The target is a carrier domain-containing protein from Alphaproteobacteria.

Target sequence: MDPKIADAIAAALSEVTERPVSNVTADMRFDRDFDLDSYMFVQFLLGLEDKVPGLRFDPESIGQAGFNTMGSLADHIAGRVSATGEMADA

Starting minibinder: SLIAEIIEEEIEEIINEMDENIDDLEARKRGFRLFARKARRLFREKMRHNYDPKMERRLEKALAKIEELMESDPRREVRWMRILLIQMKKLN

In silico complex, binder last:
Amino acid sequence: MDPKIADAIAAALSEVTERPVSNVTADMRFDRDFDLDSYMFVQFLLGLEDKVPGLRFDPESIGQAGFNTMGSLADHIAGRVSATGEMADA
Amino acid sequence: SLIAEIIEEEIEEIINEMDENIDDLEARKRGFRLFARKARRLFREKMRHNYDPKMERRLEKALAKIEELMESDPRREVRWMRILLIQMKKLN
């Protein structure tokens, strides 16, 4: 998992859960391990767009993919950022 | 439920109208106000038997975050309105 993406995920999770989050792993699940409901997940993803330059989530992809684990989300982000160019500084 | 499906269709029409009038701030203000009203109604319909005030507060926070985009990034606002609708469709 790209460390910049992992850091952004941890930061966005910290904001939404209002607690410190670090050391996220690919097998962690948003619902099971962080108790995120659908509305918290929206807030999380929106915040994540602010933290990862060039990242924009597509509604159809979110609807199909589900993004149940950190690893599946991180893979999606890496693909999106690569498609729009290289990750810029924050 | 049939009522929830009707509300979901109405929300999609509101989003589509806002997208068609993306350069008109007043149309977007009216559209978001209608969107938020319908989203709250959809929430109440889906949660009729399992109402949770914590989830209602989280819906309000999501609506507020999306509304913040209205003036600075209207295309992003519309995109996140669609994403919120998709997440609400998954409930129950």

All structures and effects on binding described here are computed predictions, not measurements.

## Step 1: position 87

The first change is Q to E at position 87, where the binder's glutamine rests against target V42. Predicted affinity is essentially unchanged. The similarly shaped glutamate keeps that contact, and the starting design remains the parent.

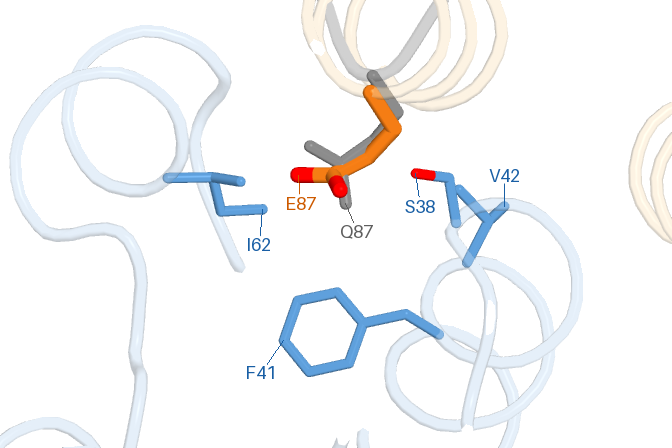
Q to E at position 87 near target S38, F41 and V42, with the old side chain gray, the new one orange and target residues blue. The close-ups each come from a single predicted structure, whose polar contacts are dashed; a bond that most other predictions lack is treated as absent in the text.

## Step 2: positions 86 and 91

I to V at position 86 comes with L to I at position 91. The old residues touch target P59 and Y39, respectively. The result is a better predicted binder and becomes the parent. V86 only grazes target P59 and G63, while I91 covers target S38 as well as Y39, and binder K90 reaches target G63. The binder's tail may sit more snugly, but neither change can take the credit alone.

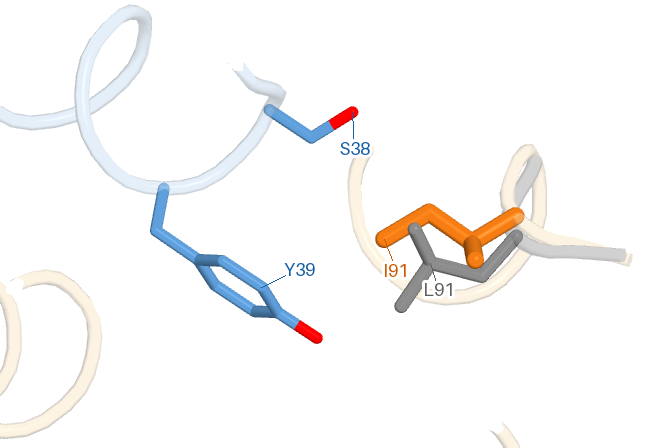
L to I at position 91, with target S38 and Y39.

## Step 3: position 80

W to F at position 80 replaces a tryptophan that lies against target V42, L45, L46, E49 and F57 and hydrogen-bonds to E49. The change is predicted to stabilize the complex and is carried forward. F80 keeps L45, L46 and E49 but lacks the hydrogen bond. Nearby, binder K61 meets target Q43 and binder V86 meets target I62, while binder K65 loosens. The smaller ring probably fills this largely hydrophobic patch while letting the helices settle.

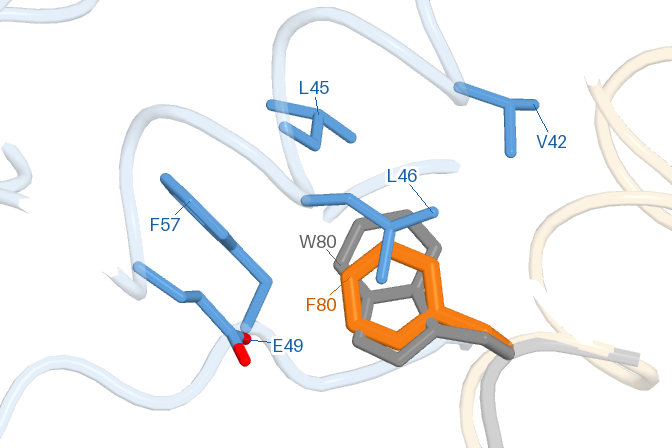
W to F at position 80, with target V42, L45, L46, E49 and F57.

## Step 4: position 87

Q to E at position 87 returns in this parent, where the glutamine touches target S38 and V42. Predicted affinity holds level, and the parent stays. E87 hydrogen-bonds to target S38 and lies against F41 and V42, perhaps gaining only enough to pay for partly burying a charge.

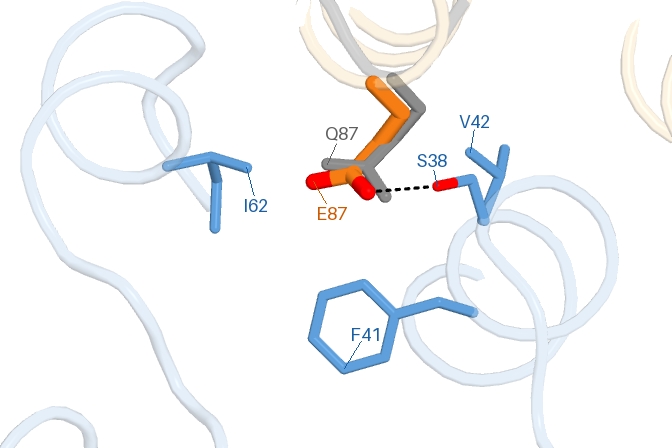
Q to E at position 87, with target S38, F41 and V42.

## Step 5: positions 59 and 62

L to I at position 59 is paired with A to E at position 62. The leucine sits against target Y39, and the alanine just brushes target Y39 and Q43. Predicted affinity is much lower, so both are dropped. I59 nearly loses Y39, while E62 presses against target Y39, V42 and Q43, hydrogen-bonding to the Q43 backbone. Weaker leucine-site packing or a crowded carboxylate could be responsible.

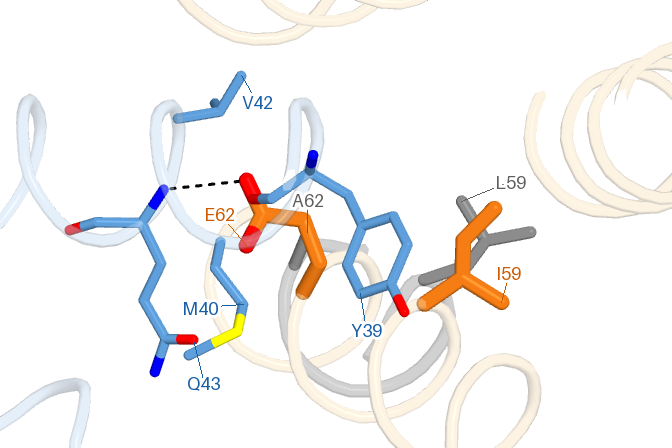
L to I at position 59 and A to E at position 62, with target Y39, V42 and Q43.

## Step 6: positions 59 and 76

Next come L to V at position 59, beside target Y39, and R to E at position 76. The arginine forms salt bridges with target E49 and D50 and hydrogen-bonds to the L46 backbone. This is a far poorer predicted binder and is discarded. The model finds no reliable binding arrangement. A glutamate facing acidic residues should be repelled, though the shorter valine may also contribute.

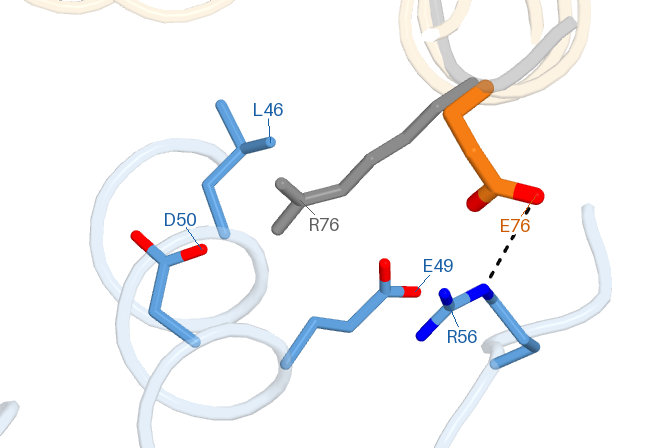
R to E at position 76, with target L46, E49, D50 and R56.

## Step 7: positions 59 and 82

This step combines L to I at position 59 with R to E at position 82, whose original side chains contact target Y39 and P59, respectively. The pair is predicted to destabilize the complex severely, and the parent stands. Both contacts survive and binder K61 loses target Q43, which hardly explains so large a drop. Every variant replacing binder L59 fares badly, suggesting that a β-branched residue suits this helical site poorly, but each also carries another change.

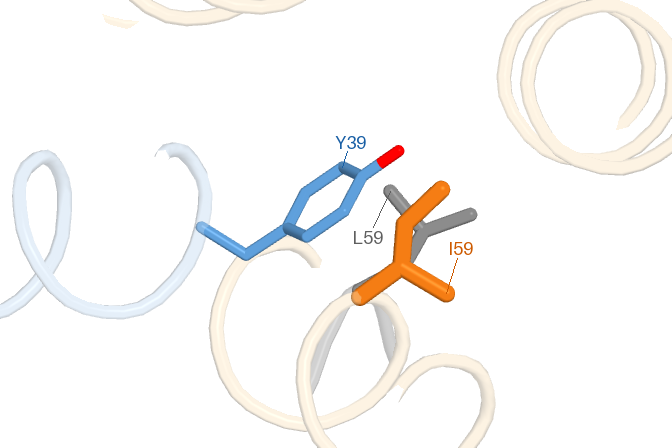
L to I at position 59, with target Y39.

## Step 8: position 62

A to K at position 62 lengthens a side chain that only skims target Y39 and Q43. Predicted affinity is lower, and the alanine stays. K62 lies against both and hydrogen-bonds to Q43, but binder K61 loses its salt bridge with target E18 and its contact with Q43. Since the glutamate variant also fared poorly, bulk seems a likelier problem than the sign of the charge.

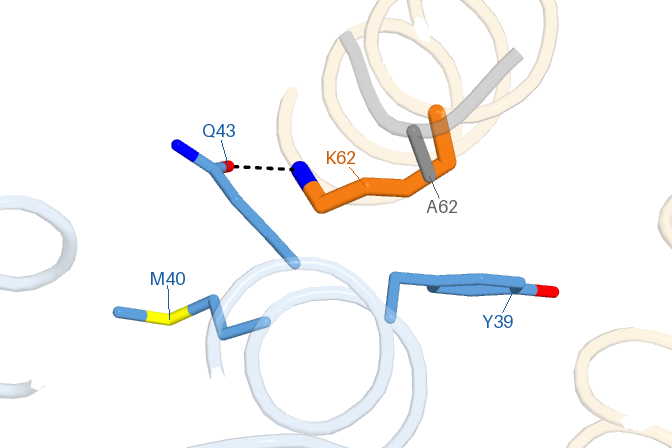
A to K at position 62, with target Y39, M40 and Q43.

## Step 9: position 67

E to R at position 67 reverses the charge of a binder residue with no consistent target contact. Predicted affinity is about the same, and the parent is kept. The arginine finds no steady partner either, so this position probably lies outside the interface.

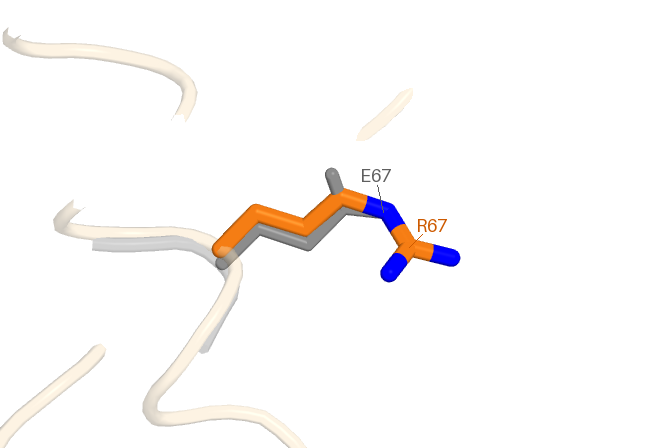
E to R at position 67, with no target residue near enough to draw.

## Step 10: positions 79 and 83

R to Y at position 79 accompanies I to V at position 83. The arginine forms a salt bridge with target E49, hydrogen-bonds to the F57 backbone and lies along R56 and P59. The isoleucine touches target F57 and P59. Predicted affinity is far lower, and the pair is set aside. No dependable complex emerges, so the cause is uncertain, but tyrosine cannot supply the salt bridge and valine offers less hydrophobic surface.

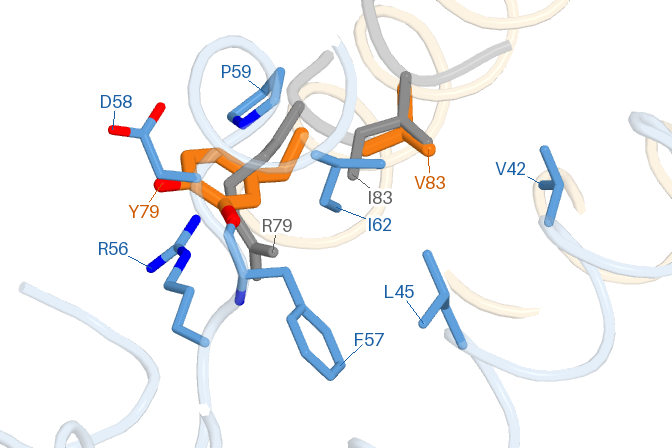
R to Y at position 79 and I to V at position 83, with target R56, F57 and P59.

## Step 11: position 80

F to L at position 80 replaces the ring lying on target L45, L46 and E49. The variant is a much poorer predicted binder, so F80 remains. Leucine holds only L46. It seems to lack the reach and flat surface that both aromatic residues offer here.

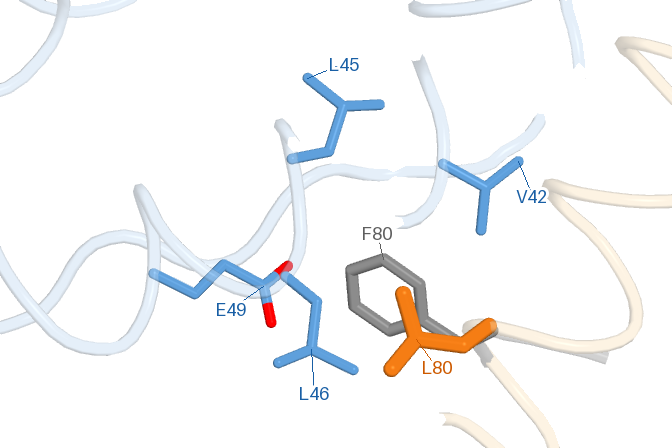
F to L at position 80, with target L45, L46 and E49.

## Step 12: position 79

R to V at position 79 is made alone, replacing the arginine that engages target E49, R56, F57 and P59. It is predicted to destabilize the complex and is not kept. V79 touches only P59, and binder I83 shifts from target F57 to I62. The lost salt bridge and backbone hydrogen bond apparently outweigh any relief from moving a positive charge away from target R56.

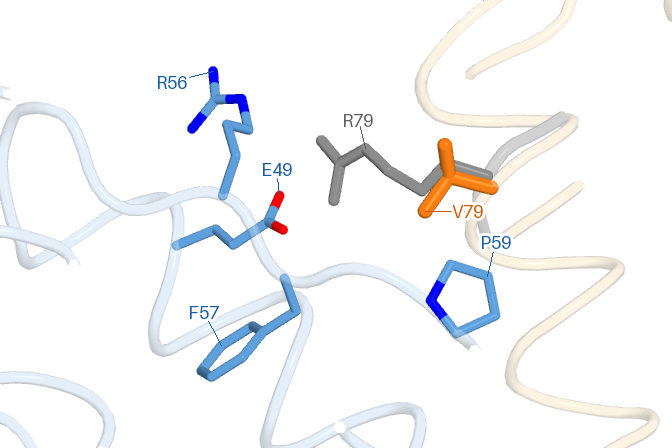
R to V at position 79, with target E49, R56, F57 and P59.

## Step 13: positions 65 and 80

K to I at position 65 joins F to I at position 80. The lysine grazes target L46, and the phenylalanine covers target L45, L46 and E49. Predicted affinity is lower, leaving the parent in place. I65 picks up target Q43, while I80, like leucine before it, retains only L46. That fits a preference for a ring, although the two effects cannot be separated.

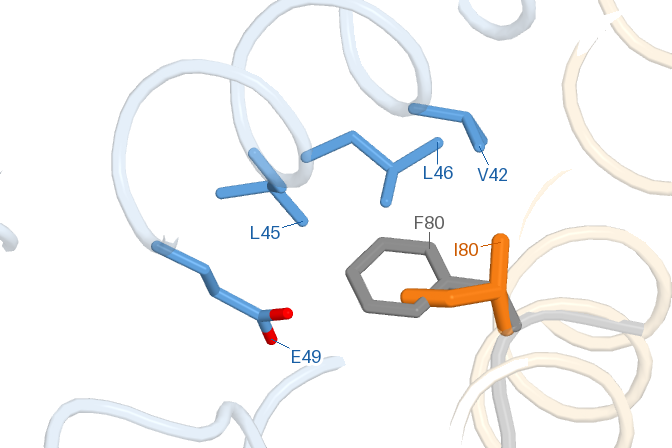
F to I at position 80, with target L45, L46 and E49.

## Step 14: positions 16 and 87

N to D at position 16, which has no steady target contact, is combined with Q to E at position 87, beside target S38 and V42. This is neither a better nor a poorer predicted binder, and the parent continues. D16 stays clear of the target, and E87 again hydrogen-bonds to target S38 and touches F41 and V42. Amide and acid appear interchangeable at position 87.

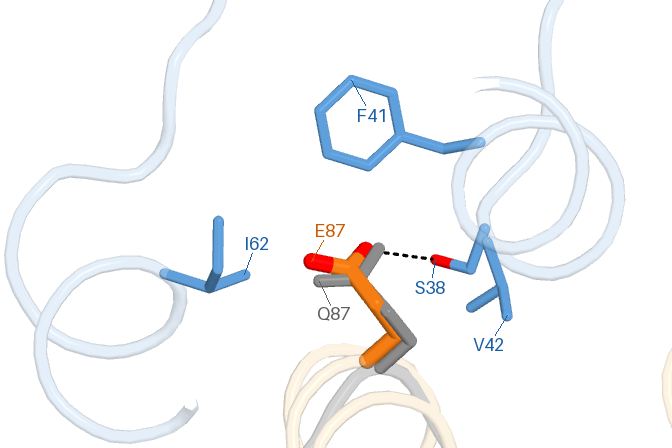
Q to E at position 87, with target S38, F41 and V42.

## Step 15: position 83

I to F at position 83 enlarges the side chain resting on target F57 and P59. Predicted affinity is sharply lower, so the isoleucine is retained. F83 spreads over target L45, F57, D58, P59 and I62, but binder V86 and K90 both lose their hold on I62. The ring probably wedges the end of the helix away from the target.

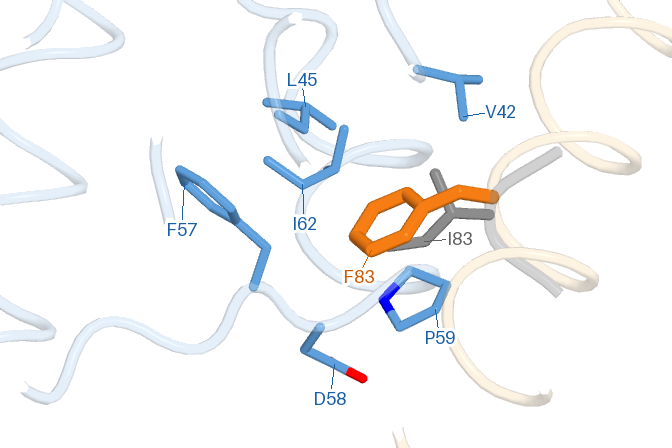
I to F at position 83, with target L45, F57, D58, P59 and I62.

## Step 16: positions 84 and 90

L to V at position 84 comes with K to R at position 90. The leucine touches target Y39 and V42, and the lysine hydrogen-bonds to the backbone of target I62. Predicted affinity scarcely moves, and neither change is adopted. V84 keeps only V42, whereas R90 bonds to the backbone at both I62 and G63. Gain and loss may cancel.

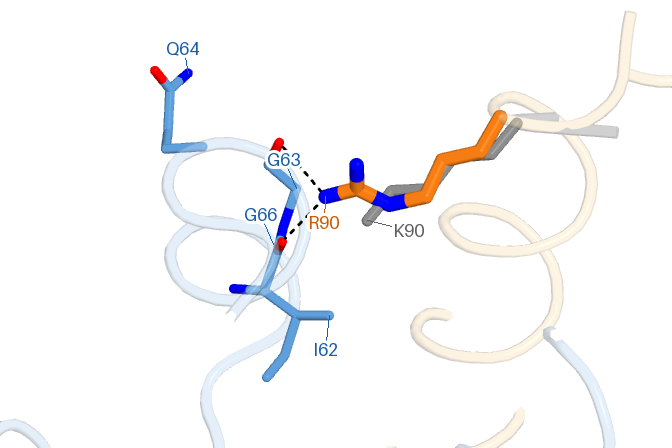
K to R at position 90, with target I62 and G63.

## Step 17: position 88

M to Q at position 88 replaces a methionine lying against target Y39. Predicted affinity is higher, and the change is kept. Q88 preserves the packing and adds a hydrogen bond to Y39, while binder K65 regains target L46. An amide of similar length likely suits tyrosine, which offers both a ring and a polar hydroxyl.

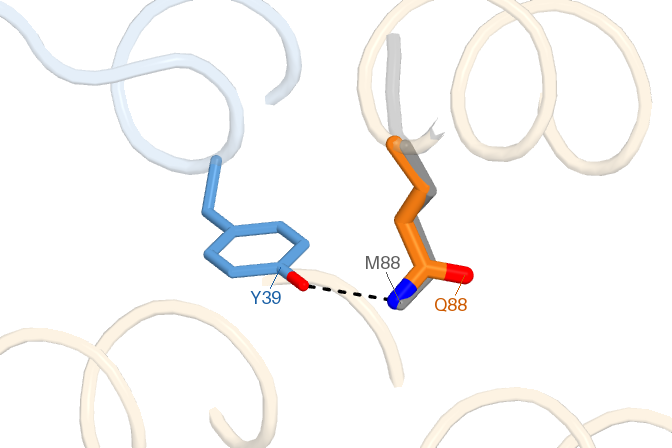
M to Q at position 88, with target Y39.

## The final design

The best design carries W to F at position 80, I to V at position 86, M to Q at position 88 and L to I at position 91. It is a far better predicted binder than the start, with a confidently modelled interface.

Final sequence: SLIAEIIEEEIEEIINEMDENIDDLEARKRGFRLFARKARRLFREKMRHNYDPKMERRLEKALAKIEELMESDPRREVRFMRILLVQQKKIN

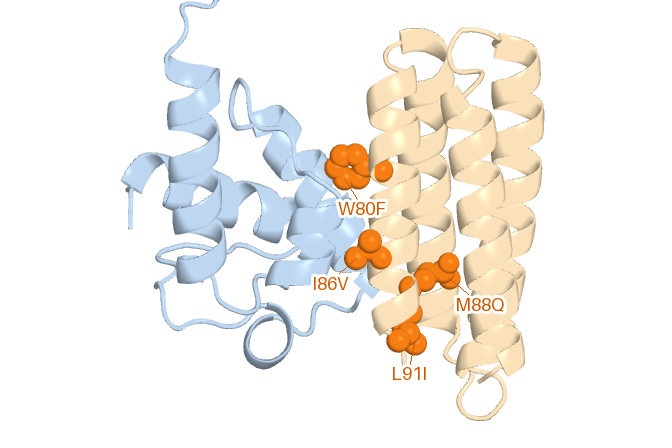
The final complex, with the target pale blue, the binder pale orange and side chains that differ from the start as orange spheres.

## What this target wants

The predictions favor an aromatic residue at binder position 80 against target L45 and L46, with phenylalanine ahead of tryptophan and aliphatic residues behind. At position 83, they prefer isoleucine to a bulky ring against target F57 and P59. Target Y39 is surrounded by binder F43, M55, L59, L84 and I91, and the predictions favor a hydrogen-bonding glutamine beside it at position 88. Keeping binder L59 looks prudent, though it was never changed alone.

Around this core, the modelled interface pairs basic binder residues with target acids: R58 with D37, K61 with E18, R76 with E49 and D50, and R79 with E49. The evidence is most direct for R79. Binder positions 16, 67 and 87 tolerate the changes tried. The predictions argue against long side chains at position 62, loss of the ring at 80, and probably an acid at 76. Added contacts seem to help little when they displace those of neighboring residues.